The starting design is a 75-residue minibinder set against a mostly helical site on an SCP2 domain-containing protein from Bacillaceae.

Target sequence: MIEAVKTFLVKIKEQGHVLPLIHQADVQINLRCEEQTIQLMIKNGTIMSLQNSEAQPTKYEITGTPAAMKKLLEGTEWLRVLEQQRQLKVTAPLRTTLLLESLFFLTKAQNHPLAKII

Starting design: MRAFRIQDPEDAKTYAYQGEKDGIDYLYIYDKETSELLEEIETLSGYFEMYEKNGNWYIELYDDNEKVYRTIQIN

This is the structural model for those sequences.
Amino acid sequence: MIEAVKTFLVKIKEQGHVLPLIHQADVQINLRCEEQTIQLMIKNGTIMSLQNSEAQPTKYEITGTPAAMKKLLEGTEWLRVLEQQRQLKVTAPLRTTLLLESLFFLTKAQNHPLAKII
Amino acid sequence: MRAFRIQDPEDAKTYAYQGEKDGIDYLYIYDKETSELLEEIETLSGYFEMYEKNGNWYIELYDDNEKVYRTIQIN
């Protein structure tokens, strides 16, 4: 999971639509996959990952299988579709979930295989 | 504007942001080539979907119960 998160963070910083989404955001969310937890933090117009003792307390999390987490982080599938199919569970407010969905999907150069999802 | 959702389909001539301004939710539709704001539409929630049907592009607006309450054709 950590390699996929690092790749996501590199790719997302190259996307032209990122700044409007993150410049006023203040979000912490835990990504949990088996026994591994990595926190995403969006704050002060930046996005970063935190591990273990560096992570801040938060109630918000995305939990899922390694395969589902990979799809999410690579932007090959929409977050809410993965949740609807029960491959991921999201505990967060709707607007936070929509923000994260947009960010995760921006890394995949807009492949739109959405017909099977809706 | 504080944006929290974007859709920018590769084959569309527009892209759209969902955001908030002064406590009110708006959908913003932009021309992809010019970046000109084409539409500013007050919305009930932050959820929308862009899709193509028969060569035309549409936006579905959802309410707080995730039900479609408006469909907009954007050509």
């Amino acid at each position: 999971m950590i390699e996929a998160v690092k790749t996501f963070l590199v790719k997302i910083k190259e996307q032209g639509h990122v700044l409007p989404l993150i410049h006023q955001a203040d979000v912490q969310i835990n990504l949990r996959c088996e026994e591994q937890t990595i926190q995403l933090m969006i704050k002060n117009g930046t996005i970063m990952s935190l591990q273990n003792s560096e992570a801040q307390p938060t109630k918000y999390e995305i939990t899922g299988t390694p395969a589902a987490m990979k799809k999410l982080l690579e932007g090959t599938e929409w977050l809410r579709v993965l949740e609807q199919q029960r491959q991921l569970k999201v505990t967060a407010p709707l607007r936070t979930t929509l923000l994260l969905e947009s960010l995760f999907f921006l890394t995949k150069a807009q492949n739109h295989p959405l017909a099977k999802i809706i | 504007m504080r944006a929290f959702r974007i859709q920018d389909p590769e084959d569309a001539k527009t892209y759209a942001y969902q955001g908030e301004k002064d406590g009110i939710d708006y959908l913003y539709i932009y021309d992809k080539e010019t970046s000109e704001l084409l539409e500013e539409i007050e919305t009930l929630s932050g959820y929308f979907e862009m899709y193509e049907k028969n060569g035309n592009w549409y936006i579905e607006l959802y309410d707080d119960n995730e039900k479609v309450y408006r469909t907009i054709q954007i050509n």

Every structure and binding outcome here comes from computation rather than experiment.

The binder's first strand lies along the site, where F4 and I6 make backbone hydrogen bonds to target L99 and S102, and R5 pairs with target E101. On the second strand, Y15 and Y17 rest against target H17. Binder D25 and E66 form salt bridges with target R95 and R80, respectively. Each trial mutates the baseline, the best binder so far.

## Trial 1: I6->A

Binder I6 touches target H17 and L106. Would I6->A be worth keeping for predicted binding?

Result: Yes, predicted binding improves, and this becomes the baseline. Alanine keeps the backbone bond to target S102 and, along with binder A3, now meets target L21. The smaller side chain may let the strand settle differently.

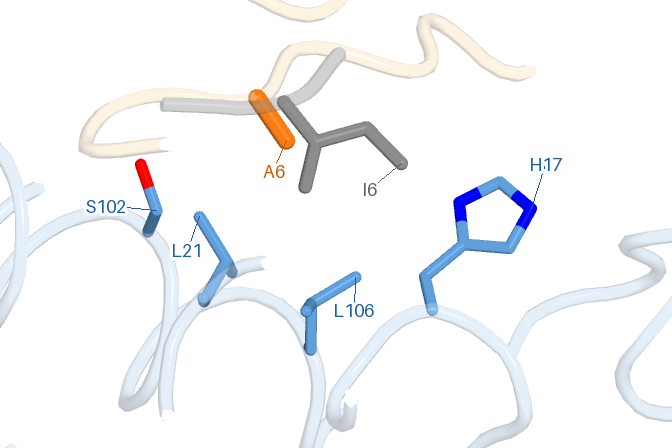
I6->A beside target H17, L21, S102 and L106, with the old side chain gray, the new one orange and target residues blue. The close-ups each come from a single predicted structure, whose polar contacts are dashed; the description keeps to bonds found in a majority of the models.

## Trial 2: R5->K + E49->L

Binder R5 touches target L98 and pairs with target E101, which also lies near the like-charged binder E49 on strand 5. What would you anticipate from R5->K + E49->L?

Result: A steep decline in predicted binding, with no reliable placement of the binder. Lysine may not reproduce arginine's broad hydrogen bonding, although either mutation could be responsible.

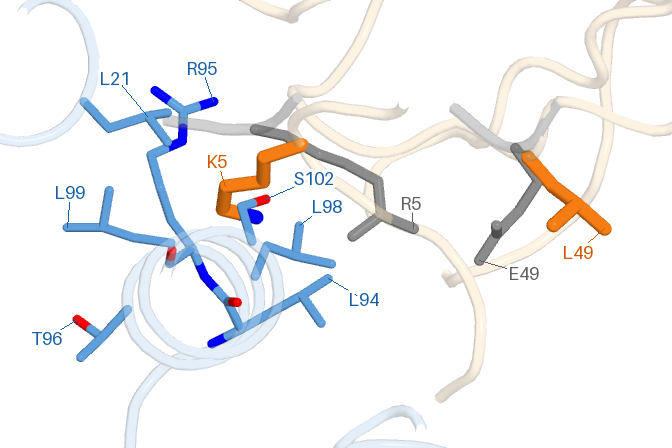
R5->K + E49->L overlaid on the baseline pose, near target R95, L98 and S102.

## Trial 3: R5->F + Y47->E

Binder R5 and strand 5's Y47 both contact target L98. What does R5->F + Y47->E do to modelled binding?

Result: It greatly weakens modelled binding and leaves the pose uncertain. Losing the charged partner of target E101 while adding an acid near a leucine is a plausible cause.

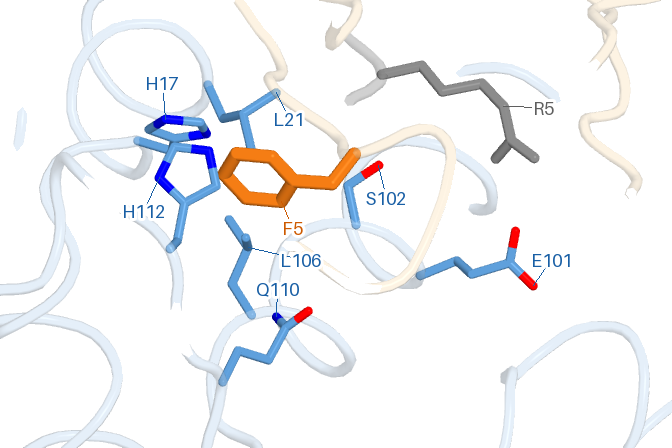
R5->F overlaid on the baseline pose, near target E101, S102 and L106.

## Trial 4: D8->I + K32->I

In the binder's loops, D8 grazes target H17 and Q110, while K32 has no lasting partner. Would D8->I + K32->I be worth adopting?

Result: No, predicted binding falls sharply, and no dependable pose emerges. The sparse original contacts do not explain the loss.

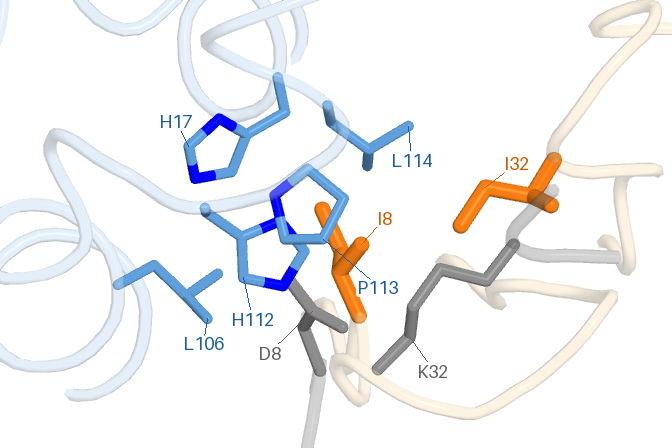
D8->I + K32->I with target H17, L106 and H112.

## Trial 5: D8->N + Y47->W

Binder D8 sits at the fringe of target H17, and binder Y47 leans on target L98. If you tried D8->N + Y47->W, what would you expect?

Result: A decline in predicted binding, with the binder's position unresolved. Tryptophan may be too bulky here, but its effect cannot be separated from the lost charge.

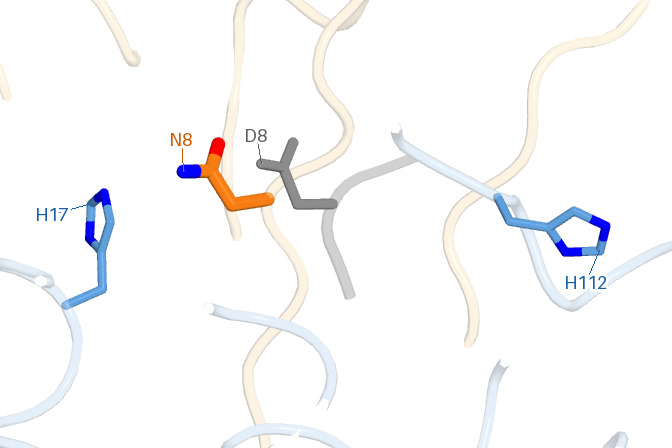
D8->N near target H17 and H112.

## Trial 6: Y17->L + D25->K

Binder Y17 covers target H17 and P20, and D25 on binder strand 3 pairs with target R95. What does Y17->L + D25->K do?

Result: It weakens computed binding, and the pose is unsettled. Lysine probably repels target R95, and losing the aromatic ring may contribute.

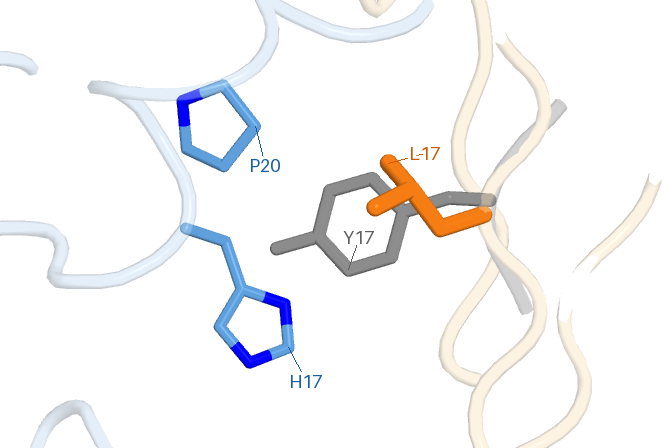
Y17->L overlaid on the baseline pose, beside target H17 and P20.

## Trial 7: D8->Y + S45->D

Binder loop residues D8 and S45 only brush the target, the first at H17 and Q110, the second at R95. Would D8->Y + S45->D be worth keeping?

Result: Yes, predicted binding improves greatly, and both enter the baseline. Y8 lies against target H17 and H112, hydrogen bonding to the latter, while D45 forms a salt bridge with target R95. Binder Y17 stops packing against target H17. The ring's larger surface and the added charge could both help.

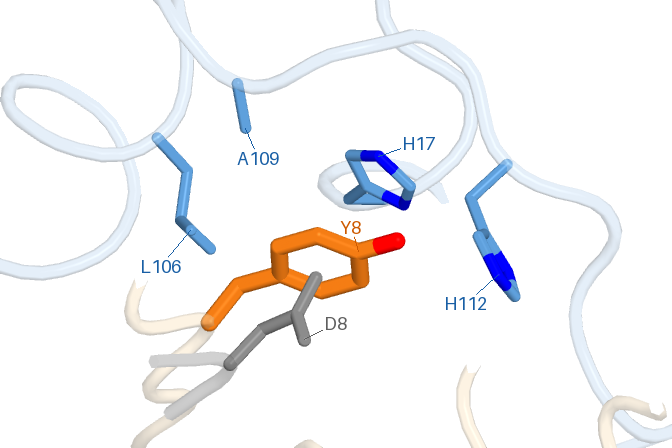
D8->Y among target H17, L106, A109 and H112.

## Trial 8: A6->E + D45->S

Binder A6 meets target L21 and S102, and binder D45 pairs with target R95. What would you anticipate from A6->E + D45->S?

Result: A large drop in predicted binding, without a trustworthy pose. Burying an acid near target leucines is probably costly, though the salt bridge is removed too.

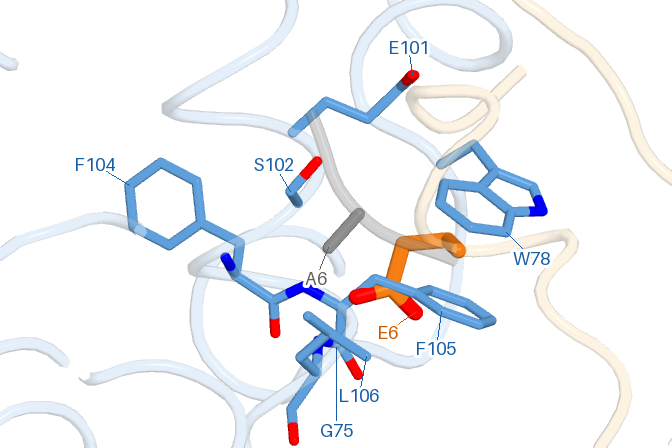
A6->E overlaid on the baseline pose, near target E101, S102, F105 and L106.

## Trial 9: Y17->I + D64->Y

Binder Y17 touches target P20 and hydrogen bonds to the backbone of target H17. Binder D64, in a loop, has no regular partner. What does Y17->I + D64->Y do?

Result: Nothing notable; predicted binding holds steady and the baseline stays. I17 skims target P20 and L21, and Y64 remains unengaged. The pose shifts, taking binder F4 off target L98, so the interface seems to tolerate some rearrangement.

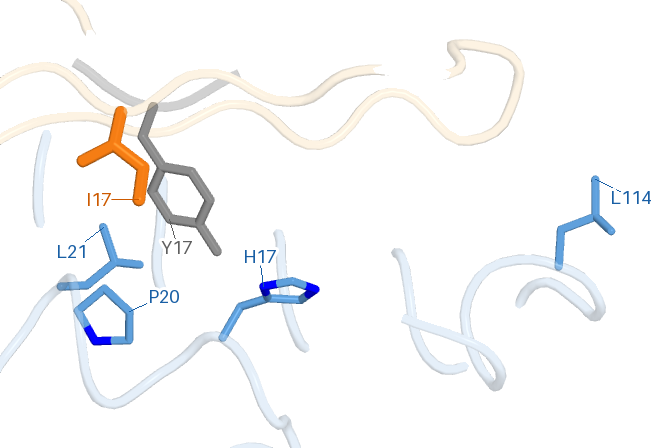
Y17->I near target H17, P20 and L21.

## Trial 10: R2->E + E49->D

On the binder, first-strand R2 rests against target Q24, and E49 just reaches target R80. Would R2->E + E49->D be worth adopting?

Result: Not especially; modelled binding barely changes, and neither is kept. E2 still meets target Q24, D49 loses its light contact, and binder M1 gains target P20. Charge at position 2 appears unimportant.

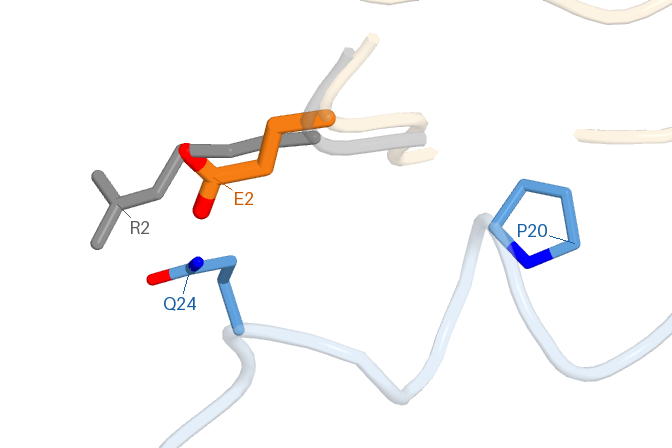
R2->E beside target P20 and Q24.

## Trial 11: D64->Y

Binder D64 makes no consistent contact with the target. What would you expect from D64->Y alone?

Result: Essentially no change in predicted binding, so the baseline stands. Tyrosine finds no partner either, which likely explains the indifference.

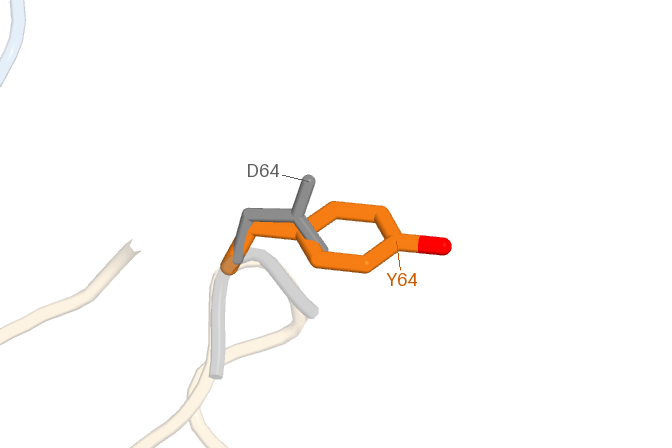
D64->Y, with no target residue close enough to draw.

## Trial 12: D45->E

Binder D45 forms a salt bridge with target R95. What does lengthening the acid through D45->E do?

Result: Computed binding holds steady, and D45 stays. Glutamate has no stable target contact, suggesting that this bridge is dispensable, at least while the negative charge remains.

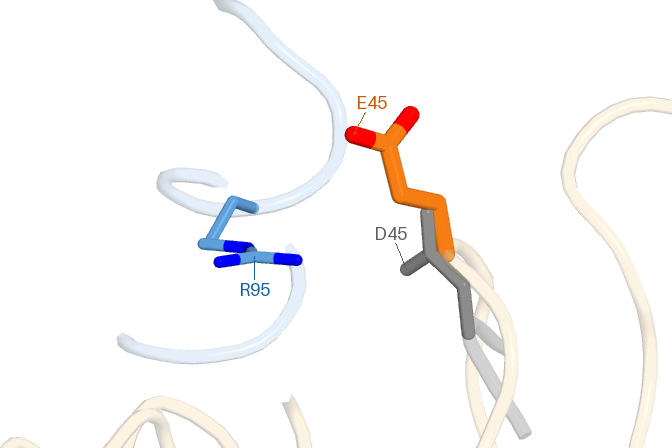
D45->E near target R95.

## Trial 13: Y8->P + E33->D

Binder Y8 engages target H17 and H112, while binder loop residue E33 has no persistent contact. Would Y8->P + E33->D be worth keeping?

Result: No, predicted binding declines heavily, and the placement becomes unreliable. Proline is the likelier cause, since it removes the ring and restricts the backbone.

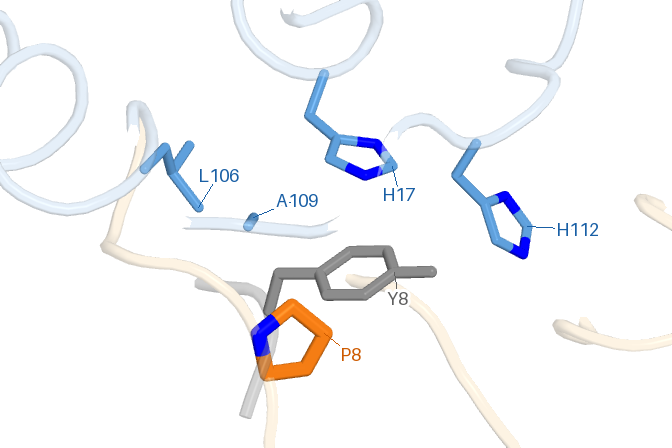
Y8->P overlaid on the baseline pose, near target H17, L106 and H112.

## Trial 14: F4->Q + Y17->I

Binder F4 lies against target R95 and L98, and binder Y17 meets target H17 and P20. What would you anticipate from F4->Q + Y17->I?

Result: A severe decline in modelled binding, with no clear pose. Because Y17->I is tolerated in trial 9, suspicion falls on the loss of F4's hydrophobic ring.

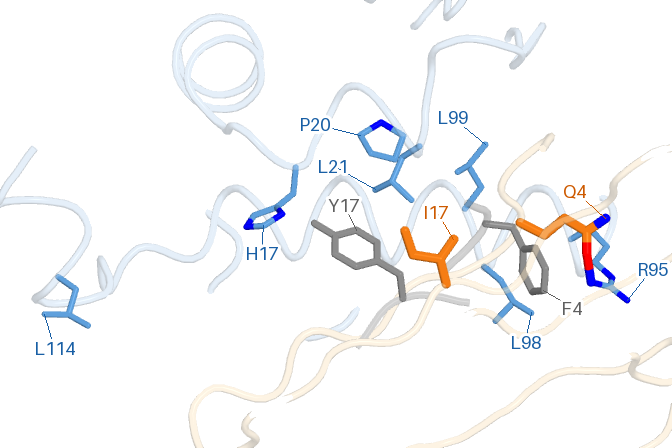
F4->Q + Y17->I with target H17, P20, R95 and L98.

## Trial 15: A6->I + D64->Y

Binder A6 touches target L21 and bonds through its backbone to target S102, while binder D64 is unengaged. What does A6->I + D64->Y do?

Result: It strengthens predicted binding, and both join the baseline. I6 keeps the backbone bond and fits against target H17, S102 and L106. Y64 has no partner and is neutral alone, which points to isoleucine. Trial 1 favors the opposite swap, so the preference may depend on having Y8 and D45 in the binder.

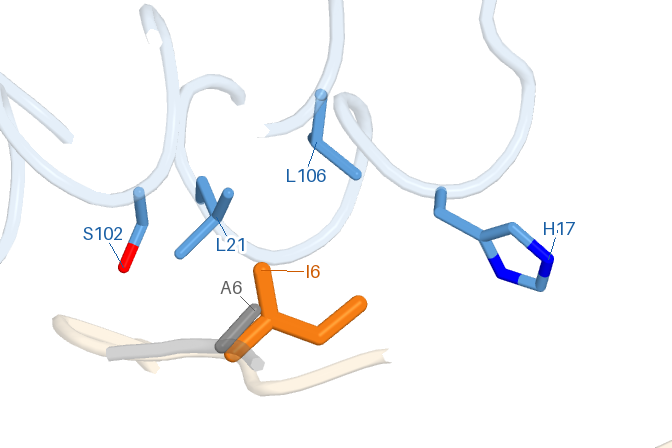
A6->I among target H17, L21, S102 and L106.

## Trial 16: A3->M

First-strand A3 touches target P20 and L21 and shares a backbone hydrogen bond with that proline. Would A3->M be worth adopting?

Result: Not especially; predicted binding is about the same, and A3 stays. Methionine touches the same residues without the hydrogen bond. Binder Y17 gains target L21 while binder I6 loses packing against target S102, changes that may cancel out.

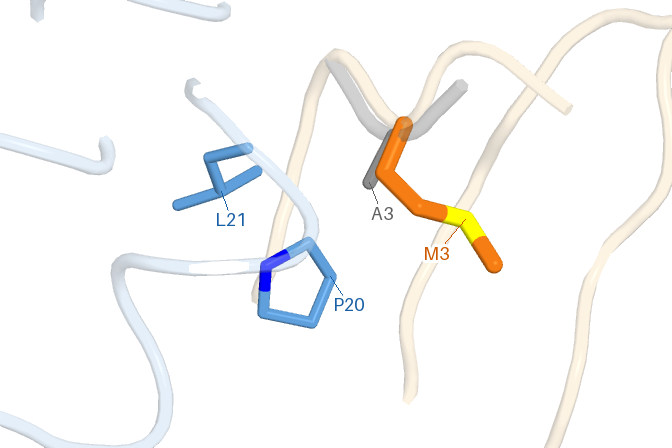
A3->M beside target P20 and L21.

## Trial 17: Y8->F + D25->E

Binder Y8 now rests on target H17 and F105, and binder D25 pairs with target R95. What would you expect from Y8->F + D25->E?

Result: A large decline in computed binding, with the pose in doubt. Both mutations are conservative, so the tyrosine hydroxyl, the acid's exact reach or both may matter.

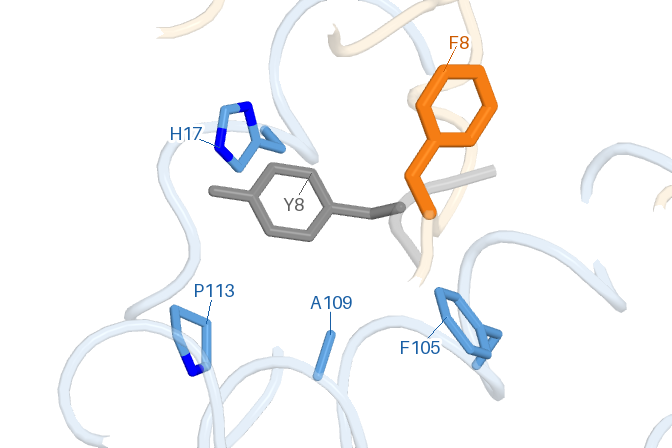
Y8->F overlaid on the baseline pose, near target H17 and F105.

## Trial 18: Y8->S + I29->V

Binder Y8 contacts target H17 and F105, while I29 on binder strand 3 has no lasting target partner. What does Y8->S + I29->V do?

Result: It markedly weakens predicted binding. S8 only grazes target N111. Binder I6 loses packing against target S102 and L106, and binder Y17 loses its hydrogen bond to target H17. The ring may help hold its neighbors in place.

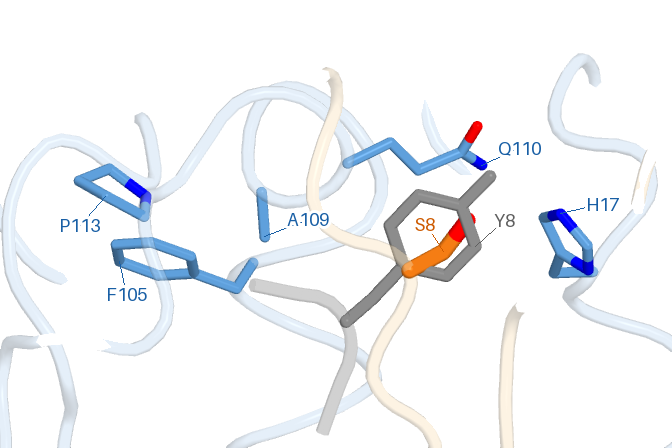
Y8->S near target H17, F105 and Q110.

## Trial 19: F4->W + Y47->Q

Binder F4 touches target R95 and L98, and binder Y47 touches target R80 and L98. Would F4->W + Y47->Q be worth keeping?

Result: No, predicted binding declines. W4 retains the old contacts, Q47 touches target L98 and hydrogen bonds to target R80, and binder M1 reaches target P20. Binder R2 now approaches target R95, so repulsion or the loss of Y47's ring may contribute.

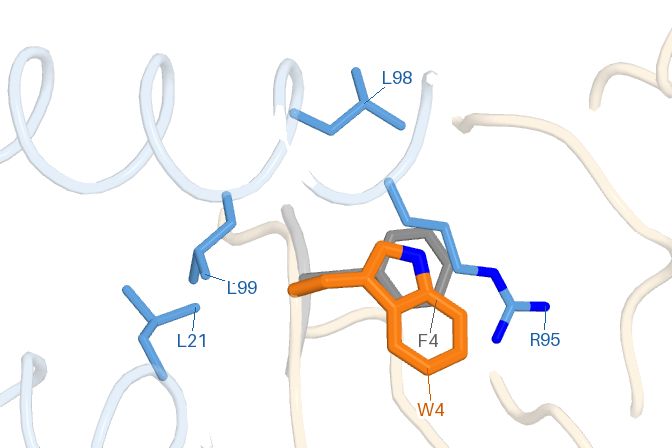
F4->W among target L21, R95, L98 and L99.

## What the target wants

The best design comes from trial 15 and is predicted to bind far better than the start, from which it differs by D8->Y + S45->D + D64->Y.

Final design: MRAFRIQYPEDAKTYAYQGEKDGIDYLYIYDKETSELLEEIETLDGYFEMYEKNGNWYIELYDYNEKVYRTIQIN

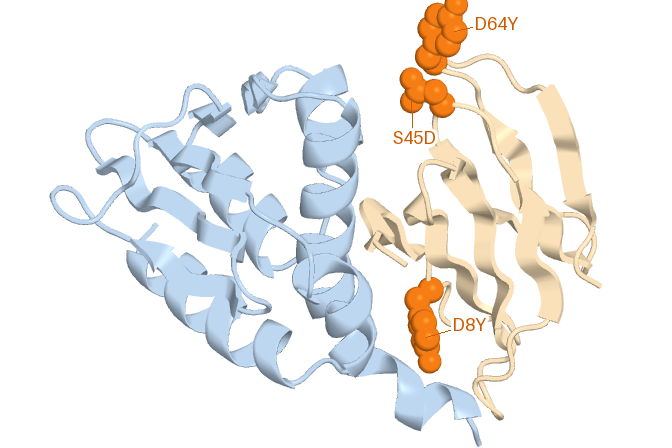
The final complex, with the target pale blue, the binder pale orange and the side chains of D8->Y + S45->D + D64->Y as orange spheres.

The predictions favor a first strand that hydrogen bonds through its backbone to target P20, L99 and S102. Along it, they favor phenylalanine at binder position 4 against target R95 and L98, arginine at 5 facing target E101, and a nonpolar residue at 6, with isoleucine preferred once Y8 and D45 are present. Just beyond, they favor tyrosine at 8 against target H17 and F105.

Elsewhere, the best models keep binder D25 opposite target R95 and binder Y47 against target R80 and L98. Either acid serves at binder position 45, and positions 2, 3, 17, 49 and 64 each tolerate at least one substitution.

Every predicted loss comes from paired mutations, so individual blame is tentative. With that caution, the predictions favor avoiding a polar residue at binder position 4, an acid at 6, a positive charge at 25, and replacements for binder R5, Y8 or Y47, even ones that look conservative.